Scientist: This site on the ribonuclease P protein component mixes positively charged arginines with nonpolar proline, leucine and alanine, and exposes a strand of backbone. How does a nanobody satisfy all of that at once?

The target sequence is: MLPAGNRLRRSQDFTLAVRRGRRAGRPLLVVYLYPGPAAEPSAPGHAARCDRSDSHPHAVENRELPPRAGFVVSKAIGGAVVRNRVKRRLRHLVRECLDQLPRGSLLVVRALPAAANASYQELAADLDAALRRLLSPKRQGRSA

The starting nanobody is: EVQLVESGGGLVQAGGSLRLSCVASGITLEDNTMAWYRQPPGNERDWVATIFDDKIYYADSVKGRFTVSRDNAKNTLYLQMNSLEPEDTATYYCWDALYDIWGQGTLVTVSS

This is the structural model for those sequences.
Amino acid sequence: MLPAGNRLRRSQDFTLAVRRGRRAGRPLLVVYLYPGPAAEPSAPGHAARCDRSDSHPHAVENRELPPRAGFVVSKAIGGAVVRNRVKRRLRHLVRECLDQLPRGSLLVVRALPAAANASYQELAADLDAALRRLLSPKRQGRSA
Amino acid sequence: EVQLVESGGGLVQAGGSLRLSCVASGITLEDNTMAWYRQPPGNERDWVATIFDDKIYYADSVKGRFTVSRDNAKNTLYLQMNSLEPEDTATYYCWDALYDIWGQGTLVTVSS
């Protein structure tokens, strides 16, 4: 179960992640990651606002927010029991990788119908592959 | 803009075969998760199959009878349907997982 501070709840935040985030499709799931301002390296975006304080990070306010994750599990996956099981497994998997996510980021994991019959290990592998792609500009991702 | 166009539906007798095509534009099929769904008359959409790269998953109701394939040069996804049964009568849709885009559908009618 995700801690309350790591739960994405508002529809506009889901929309933001899906529309503005990077995306990676896997056979069992699709992952959307909107890195948010805190995920960007300390940009000197506010440095031009200060005549002498060139190193102070005015742009880091959202770094204080934890990453937040949300899940989309459609009726196409199955009945309510199946959907709840898939959602619970995905929450557990994302909880185990929260430390990899940029602070302030928004993550959305959409389960696809094949996820209903997938093993926990298959779901984990697809999530890991998607996150490695989304967290790296290229194949610089972490080996598992 | 991503667009998906299905074709190849029609009337076929039970036991027969039919091949559906889904031509994609605005996106390549490589490195993209694609799926086939179907909607029987008066019913909800049912998942049929998913493909990503080498991995293909099928609904239990179609395993062994349906085969998904892809032609990257034509940017086209195929659904080969064999041993068709009247219960396979439906409008068949192609779906793109990354953008959540559906095609218009193609009707398949299987007569006894």

Colleague: Each mutation is judged against the best design so far, the reference. All structures and binding effects here are inferred by computation, and none is observed. Numbering is sequential along each chain, not an antibody scheme.

Scientist: Take F52->L in the binder's CDR2, where phenylalanine lies against target G25, R26 and P27.

Colleague: That design ranks far worse, with no reliable binding arrangement. Leucine keeps the nonpolar character but may be too small to replace the flat ring.

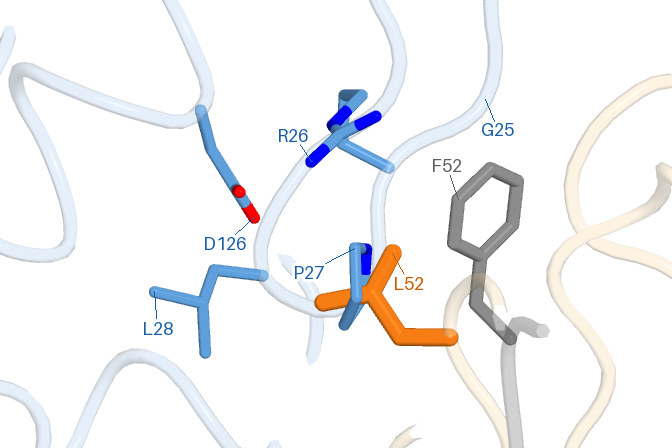
F52->L overlaid on the earlier pose near target G25, R26 and P27, with the old side chain gray, the new one orange and target residues blue. These views use one predicted model apiece and draw its polar contacts as dashes; the text counts only contacts that most of the models share.

Scientist: What about L98->E in CDR3? The leucine touches target R23 and A24, and its backbone hydrogen-bonds to target R23 and Y32.

Colleague: Predicted affinity rises sharply, making this the reference. E98 keeps the backbone bond to R23, hydrogen-bonds to the target's G25 backbone and forms a salt bridge with target R133. Those polar partners probably suit a carboxylate better than a hydrocarbon. Elsewhere, binder T33 switches its hydrogen bond from R26 to G25, binder T50 meets P27, and binder D100 trades a salt bridge with target R110 for contact with R23.

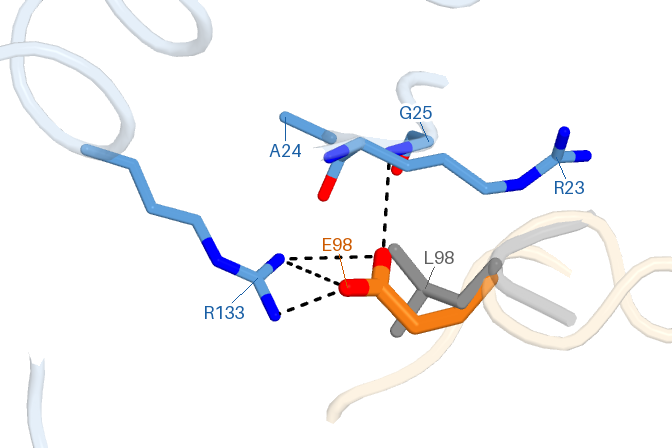
L98->E, with the old binder overlaid on the new pose, beside target R23, A24, G25 and R133.

Scientist: Binder A97 makes a backbone hydrogen bond to target R23. How does A97->W fare?

Colleague: The modelled interaction gets much weaker, and the binder's placement becomes uncertain. The bulky indole probably cannot fit so close to the target strand.

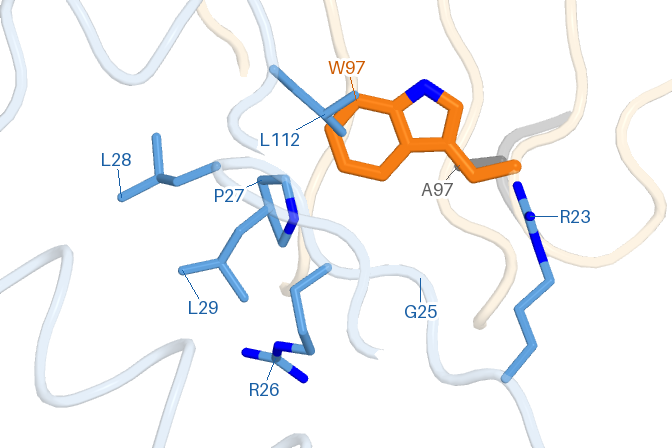
A97->W overlaid on the earlier pose near target R23, G25 and L112.

Scientist: In CDR1, T33 hydrogen-bonds to the target's G25 backbone and touches R26. What does T33->Y do?

Colleague: It ranks far worse, without a dependable docking. Tyrosine has a hydroxyl too, but likely holds it too far out to make the same bond.

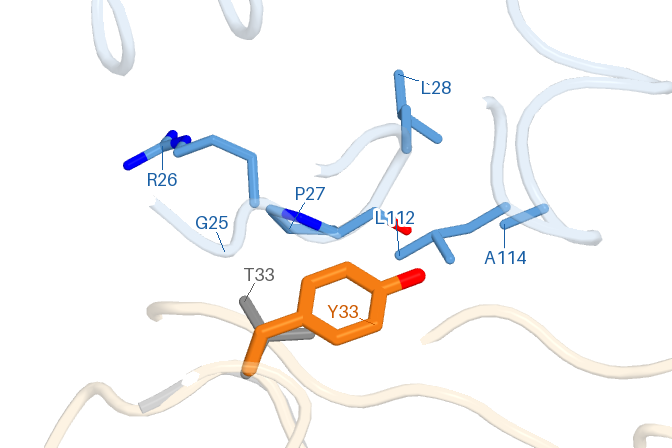
T33->Y overlaid on the earlier pose near target G25, R26 and P27.

Scientist: And E98->I, at the glutamate that bonds to target R23, G25 and R133?

Colleague: Predicted affinity falls steeply. The binder shifts, with I98 touching R23 and bonding through its backbone to target Y32. Binder T33 and D100 regain their starting partners, R26 and R110, and D100 leaves R23. A nonpolar side chain here seems to favor something like the original arrangement.

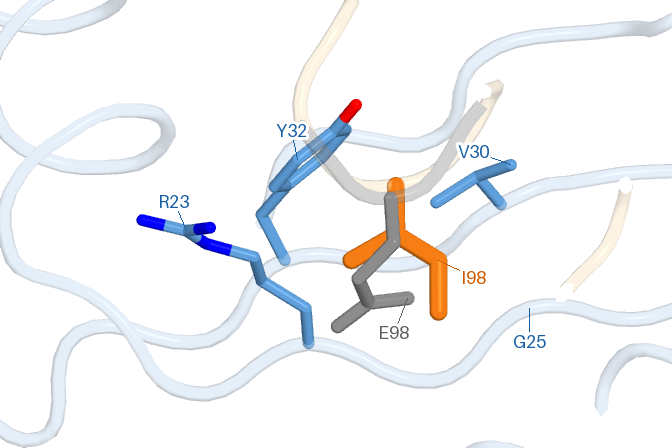
E98->I, with the old binder overlaid on the new pose, near target R23, G25, V30 and Y32.

Scientist: How about E98->S, replacing that same network with a small polar residue?

Colleague: It ranks worse. Serine only grazes target R23 and G25, and the salt bridge is gone. Polarity apparently needs glutamate's reach or charge to go with it.

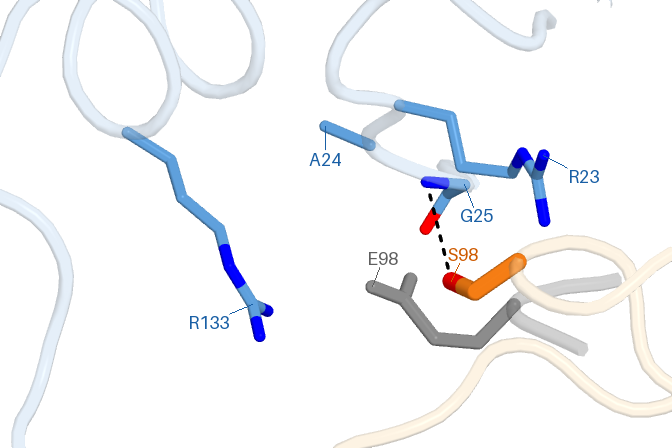
E98->S beside target R23, A24, G25 and R133.

Scientist: Binder I27 in CDR1 has no persistent contact with the target. What happens with I27->V?

Colleague: The modelled interaction gets much weaker. Valine makes no lasting contact either, though binder D100 loses touch with target R23. The contacts don't explain so large an effect.

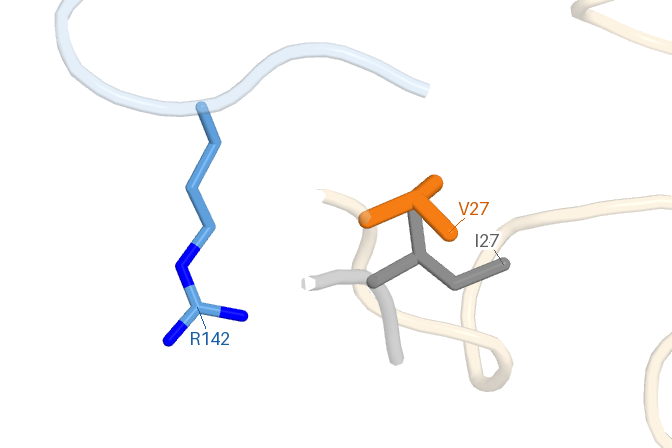
I27->V shown with target R142.

Scientist: Consider D100->G, where the binder's aspartate rests against target R23.

Colleague: There is a large fall in predicted affinity, and no trustworthy complex emerges. Glycine removes a negative charge near an arginine and may also loosen CDR3.

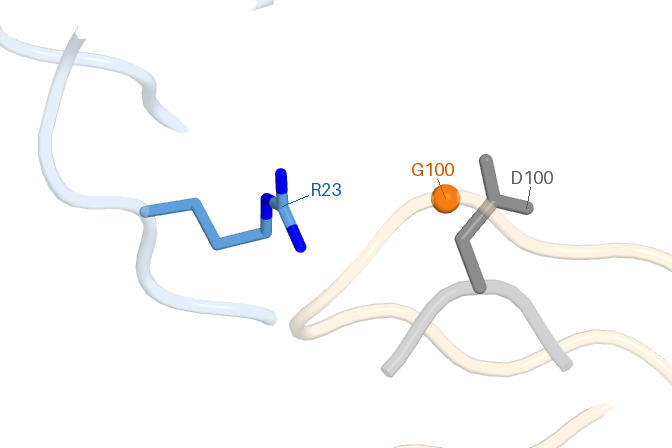
D100->G beside target R23.

Scientist: Y57 in CDR2 covers target P27, L28 and A114. What comes of Y57->V?

Colleague: The design ranks far worse and cannot be placed with confidence. Valine is probably too short to span that nonpolar patch.

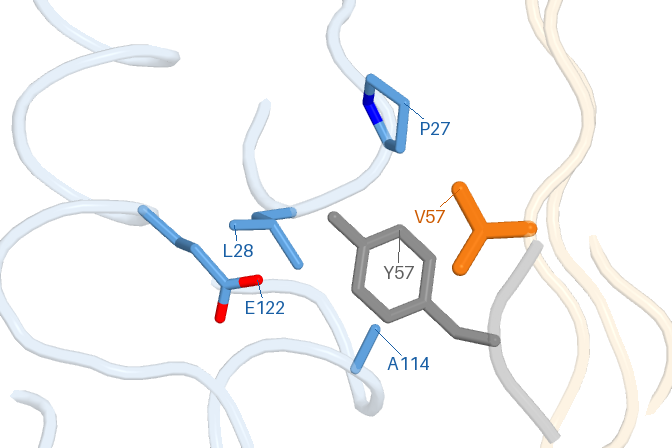
Y57->V near target P27, L28 and A114.

Scientist: Return to binder A97 and its backbone bond to target R23. What about A97->V?

Colleague: The modelled interaction gets stronger, so V97 joins E98 in the reference. The backbone bond stays, valine leans on target G25, and binder T33 gains contact with P27. Target glycine has no side chain, which plausibly leaves room for valine though not for tryptophan.

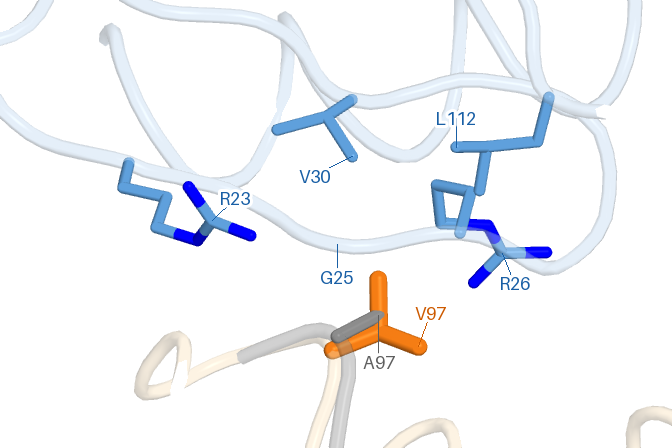
A97->V near target R23, G25 and R26.

Scientist: Suppose Y57->L comes with E98->Y. The tyrosine covers target P27, L28 and A114, while the glutamate engages target R23, A24, G25 and R133.

Colleague: Together they rank far worse, leaving the binding geometry unresolved. Both the ring and the carboxylate are lost, so the blame can't be assigned to one.

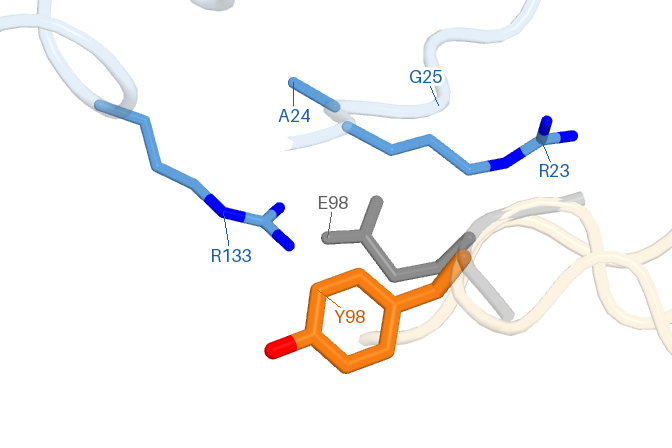
E98->Y overlaid on the earlier pose near target R23, A24, G25 and R133.

Scientist: How does F52->L do on this reference, where the ring touches target R26 and P27?

Colleague: Predicted affinity falls a long way, again without a credible placement. E98 and V97 apparently cannot make up for the missing ring.

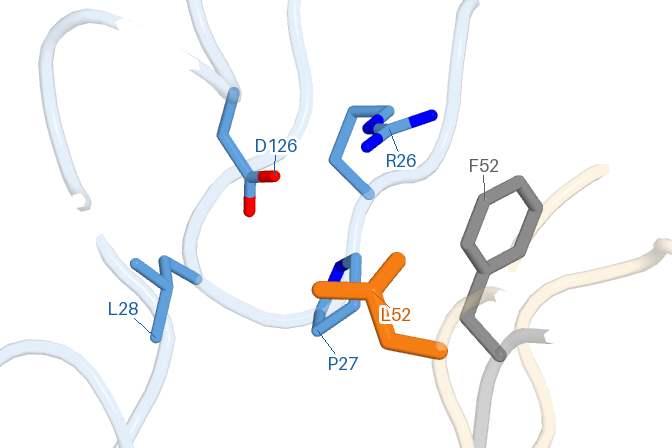
F52->L overlaid on the earlier pose near target R26, P27 and L28.

Scientist: Binder T33 now touches target R26 and P27 while bonding to the G25 backbone. And T33->I?

Colleague: It ranks far worse, and its position on the target is unclear. Isoleucine is branched like threonine but larger, with no hydroxyl. Taken with tyrosine, that suggests a need for a small hydrogen-bonding residue.

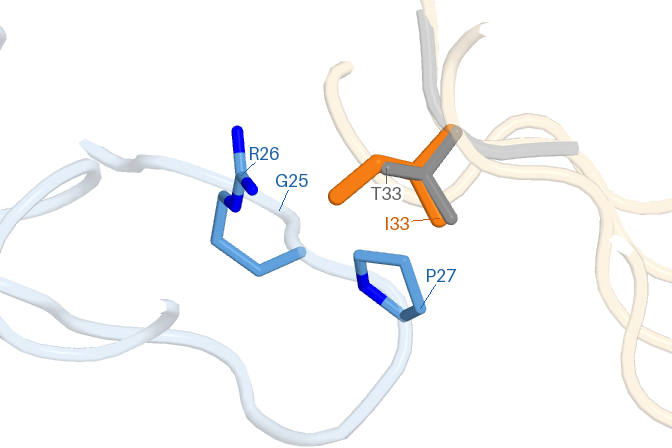
T33->I overlaid on the earlier pose beside target G25, R26 and P27.

Scientist: What of F52->P, at the ring lying against target R26 and P27?

Colleague: The modelled interaction gets far weaker, with no convincing docking. Like leucine, proline lacks an aromatic face, and it may distort CDR2 as well.

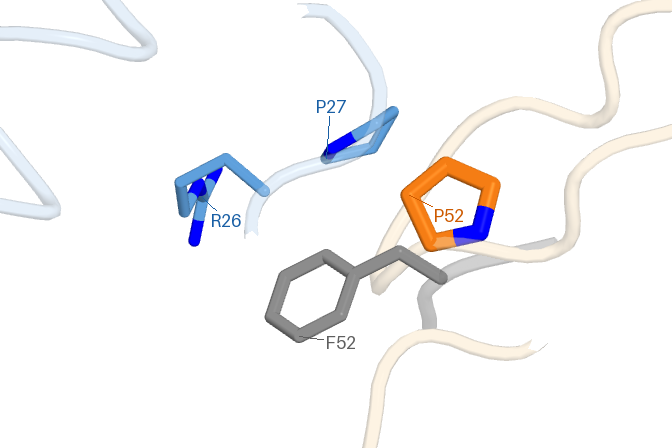
F52->P overlaid on the earlier pose beside target R26 and P27.

Scientist: Pair D31->Q with Y57->V. Binder D31 has no regular target partner, and Y57 covers target P27, L28 and A114.

Colleague: The pair ranks far worse and yields no reliable complex. Losing the tyrosine could account for that, so it says little about D31.

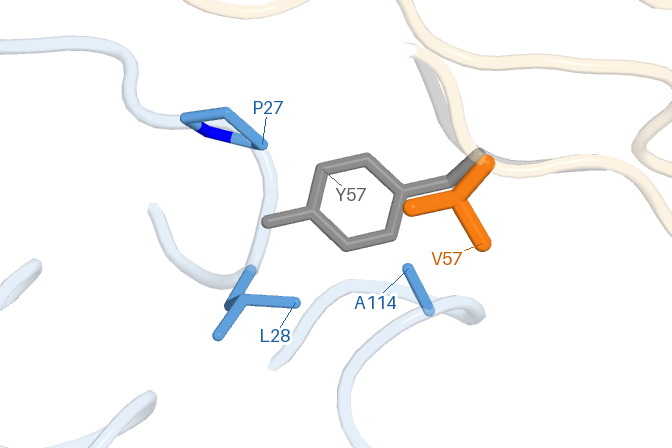
Y57->V overlaid on the earlier pose near target P27, L28 and A114.

Scientist: Then what does Y57->V do alone on this reference, at the same target patch?

Colleague: Predicted affinity falls heavily, and the placement is again doubtful. This mutation suffices without D31->Q, which supports a need for broad coverage there.

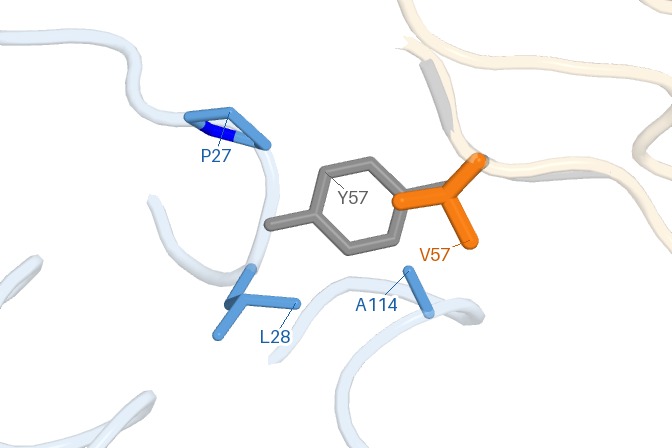
Y57->V alone, overlaid on the earlier pose beside target P27, L28 and A114.

Scientist: What about N32->D with Y99->L? Binder N32 has no stable target contact, and Y99 just brushes target R23.

Colleague: This design ranks better and becomes the reference. D32 forms a salt bridge with target R142, and L99 meets target A144. Both reach the target's C-terminal end, probably extending the interface, but neither mutation can be credited alone.

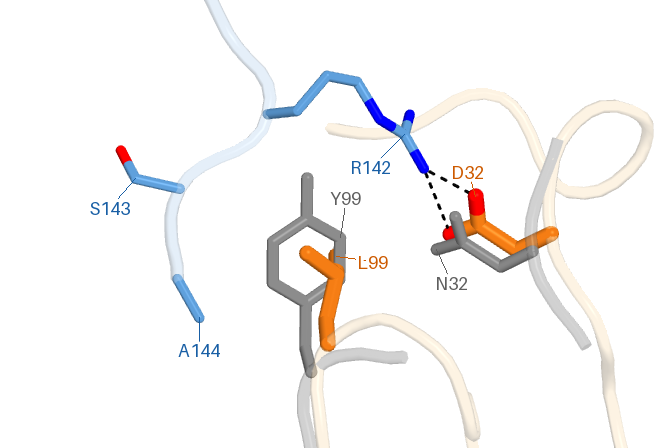
N32->D and Y99->L near target R142, S143 and A144.

Scientist: Which design is best overall?

Colleague: That one, carrying N32->D, A97->V, L98->E and Y99->L. It ranks far better than the start, and its predicted interface is confident.

Its sequence is: EVQLVESGGGLVQAGGSLRLSCVASGITLEDDTMAWYRQPPGNERDWVATIFDDKIYYADSVKGRFTVSRDNAKNTLYLQMNSLEPEDTATYYCWDVELDIWGQGTLVTVSS

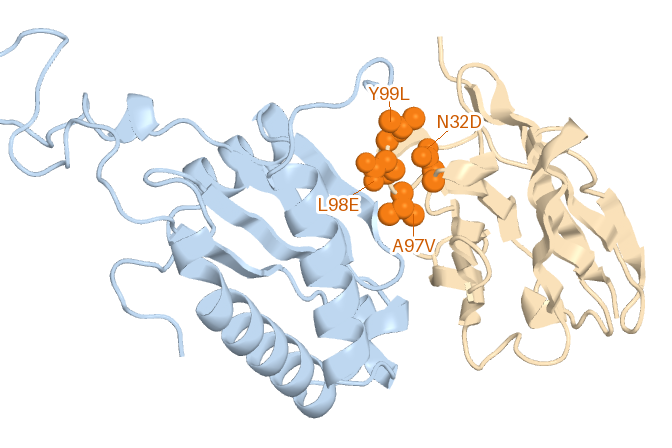
The whole final complex, with the target pale blue, the binder pale orange and side chains that differ from the start as orange spheres.

Scientist: So what does this target want from a binder?

Colleague: The predictions favor acidic side chains facing its arginines. The clearest case is binder E98, which reaches target R133 and the G25 backbone. Binder D100 pairs with target R23, and D32 with target R142, although D32 is only assessed together with L99.

They also favor aromatic rings over the nonpolar patch, with binder F52 on target R26 and P27, and Y57 across target P27, L28 and A114. Binder W47 and W95 add contacts with target P113, A114 and L112, but are never varied. Along the target strand, the preference is for compact binder residues: threonine at 33 for its hydrogen bond and valine at 97 for a close fit.

The binder changes to avoid, by these predictions, are bulk at 33 or 97, loss of the ring at 52 or 57, loss of the acid at 98 or 100, and shortening I27, even though it makes no lasting contact with the target.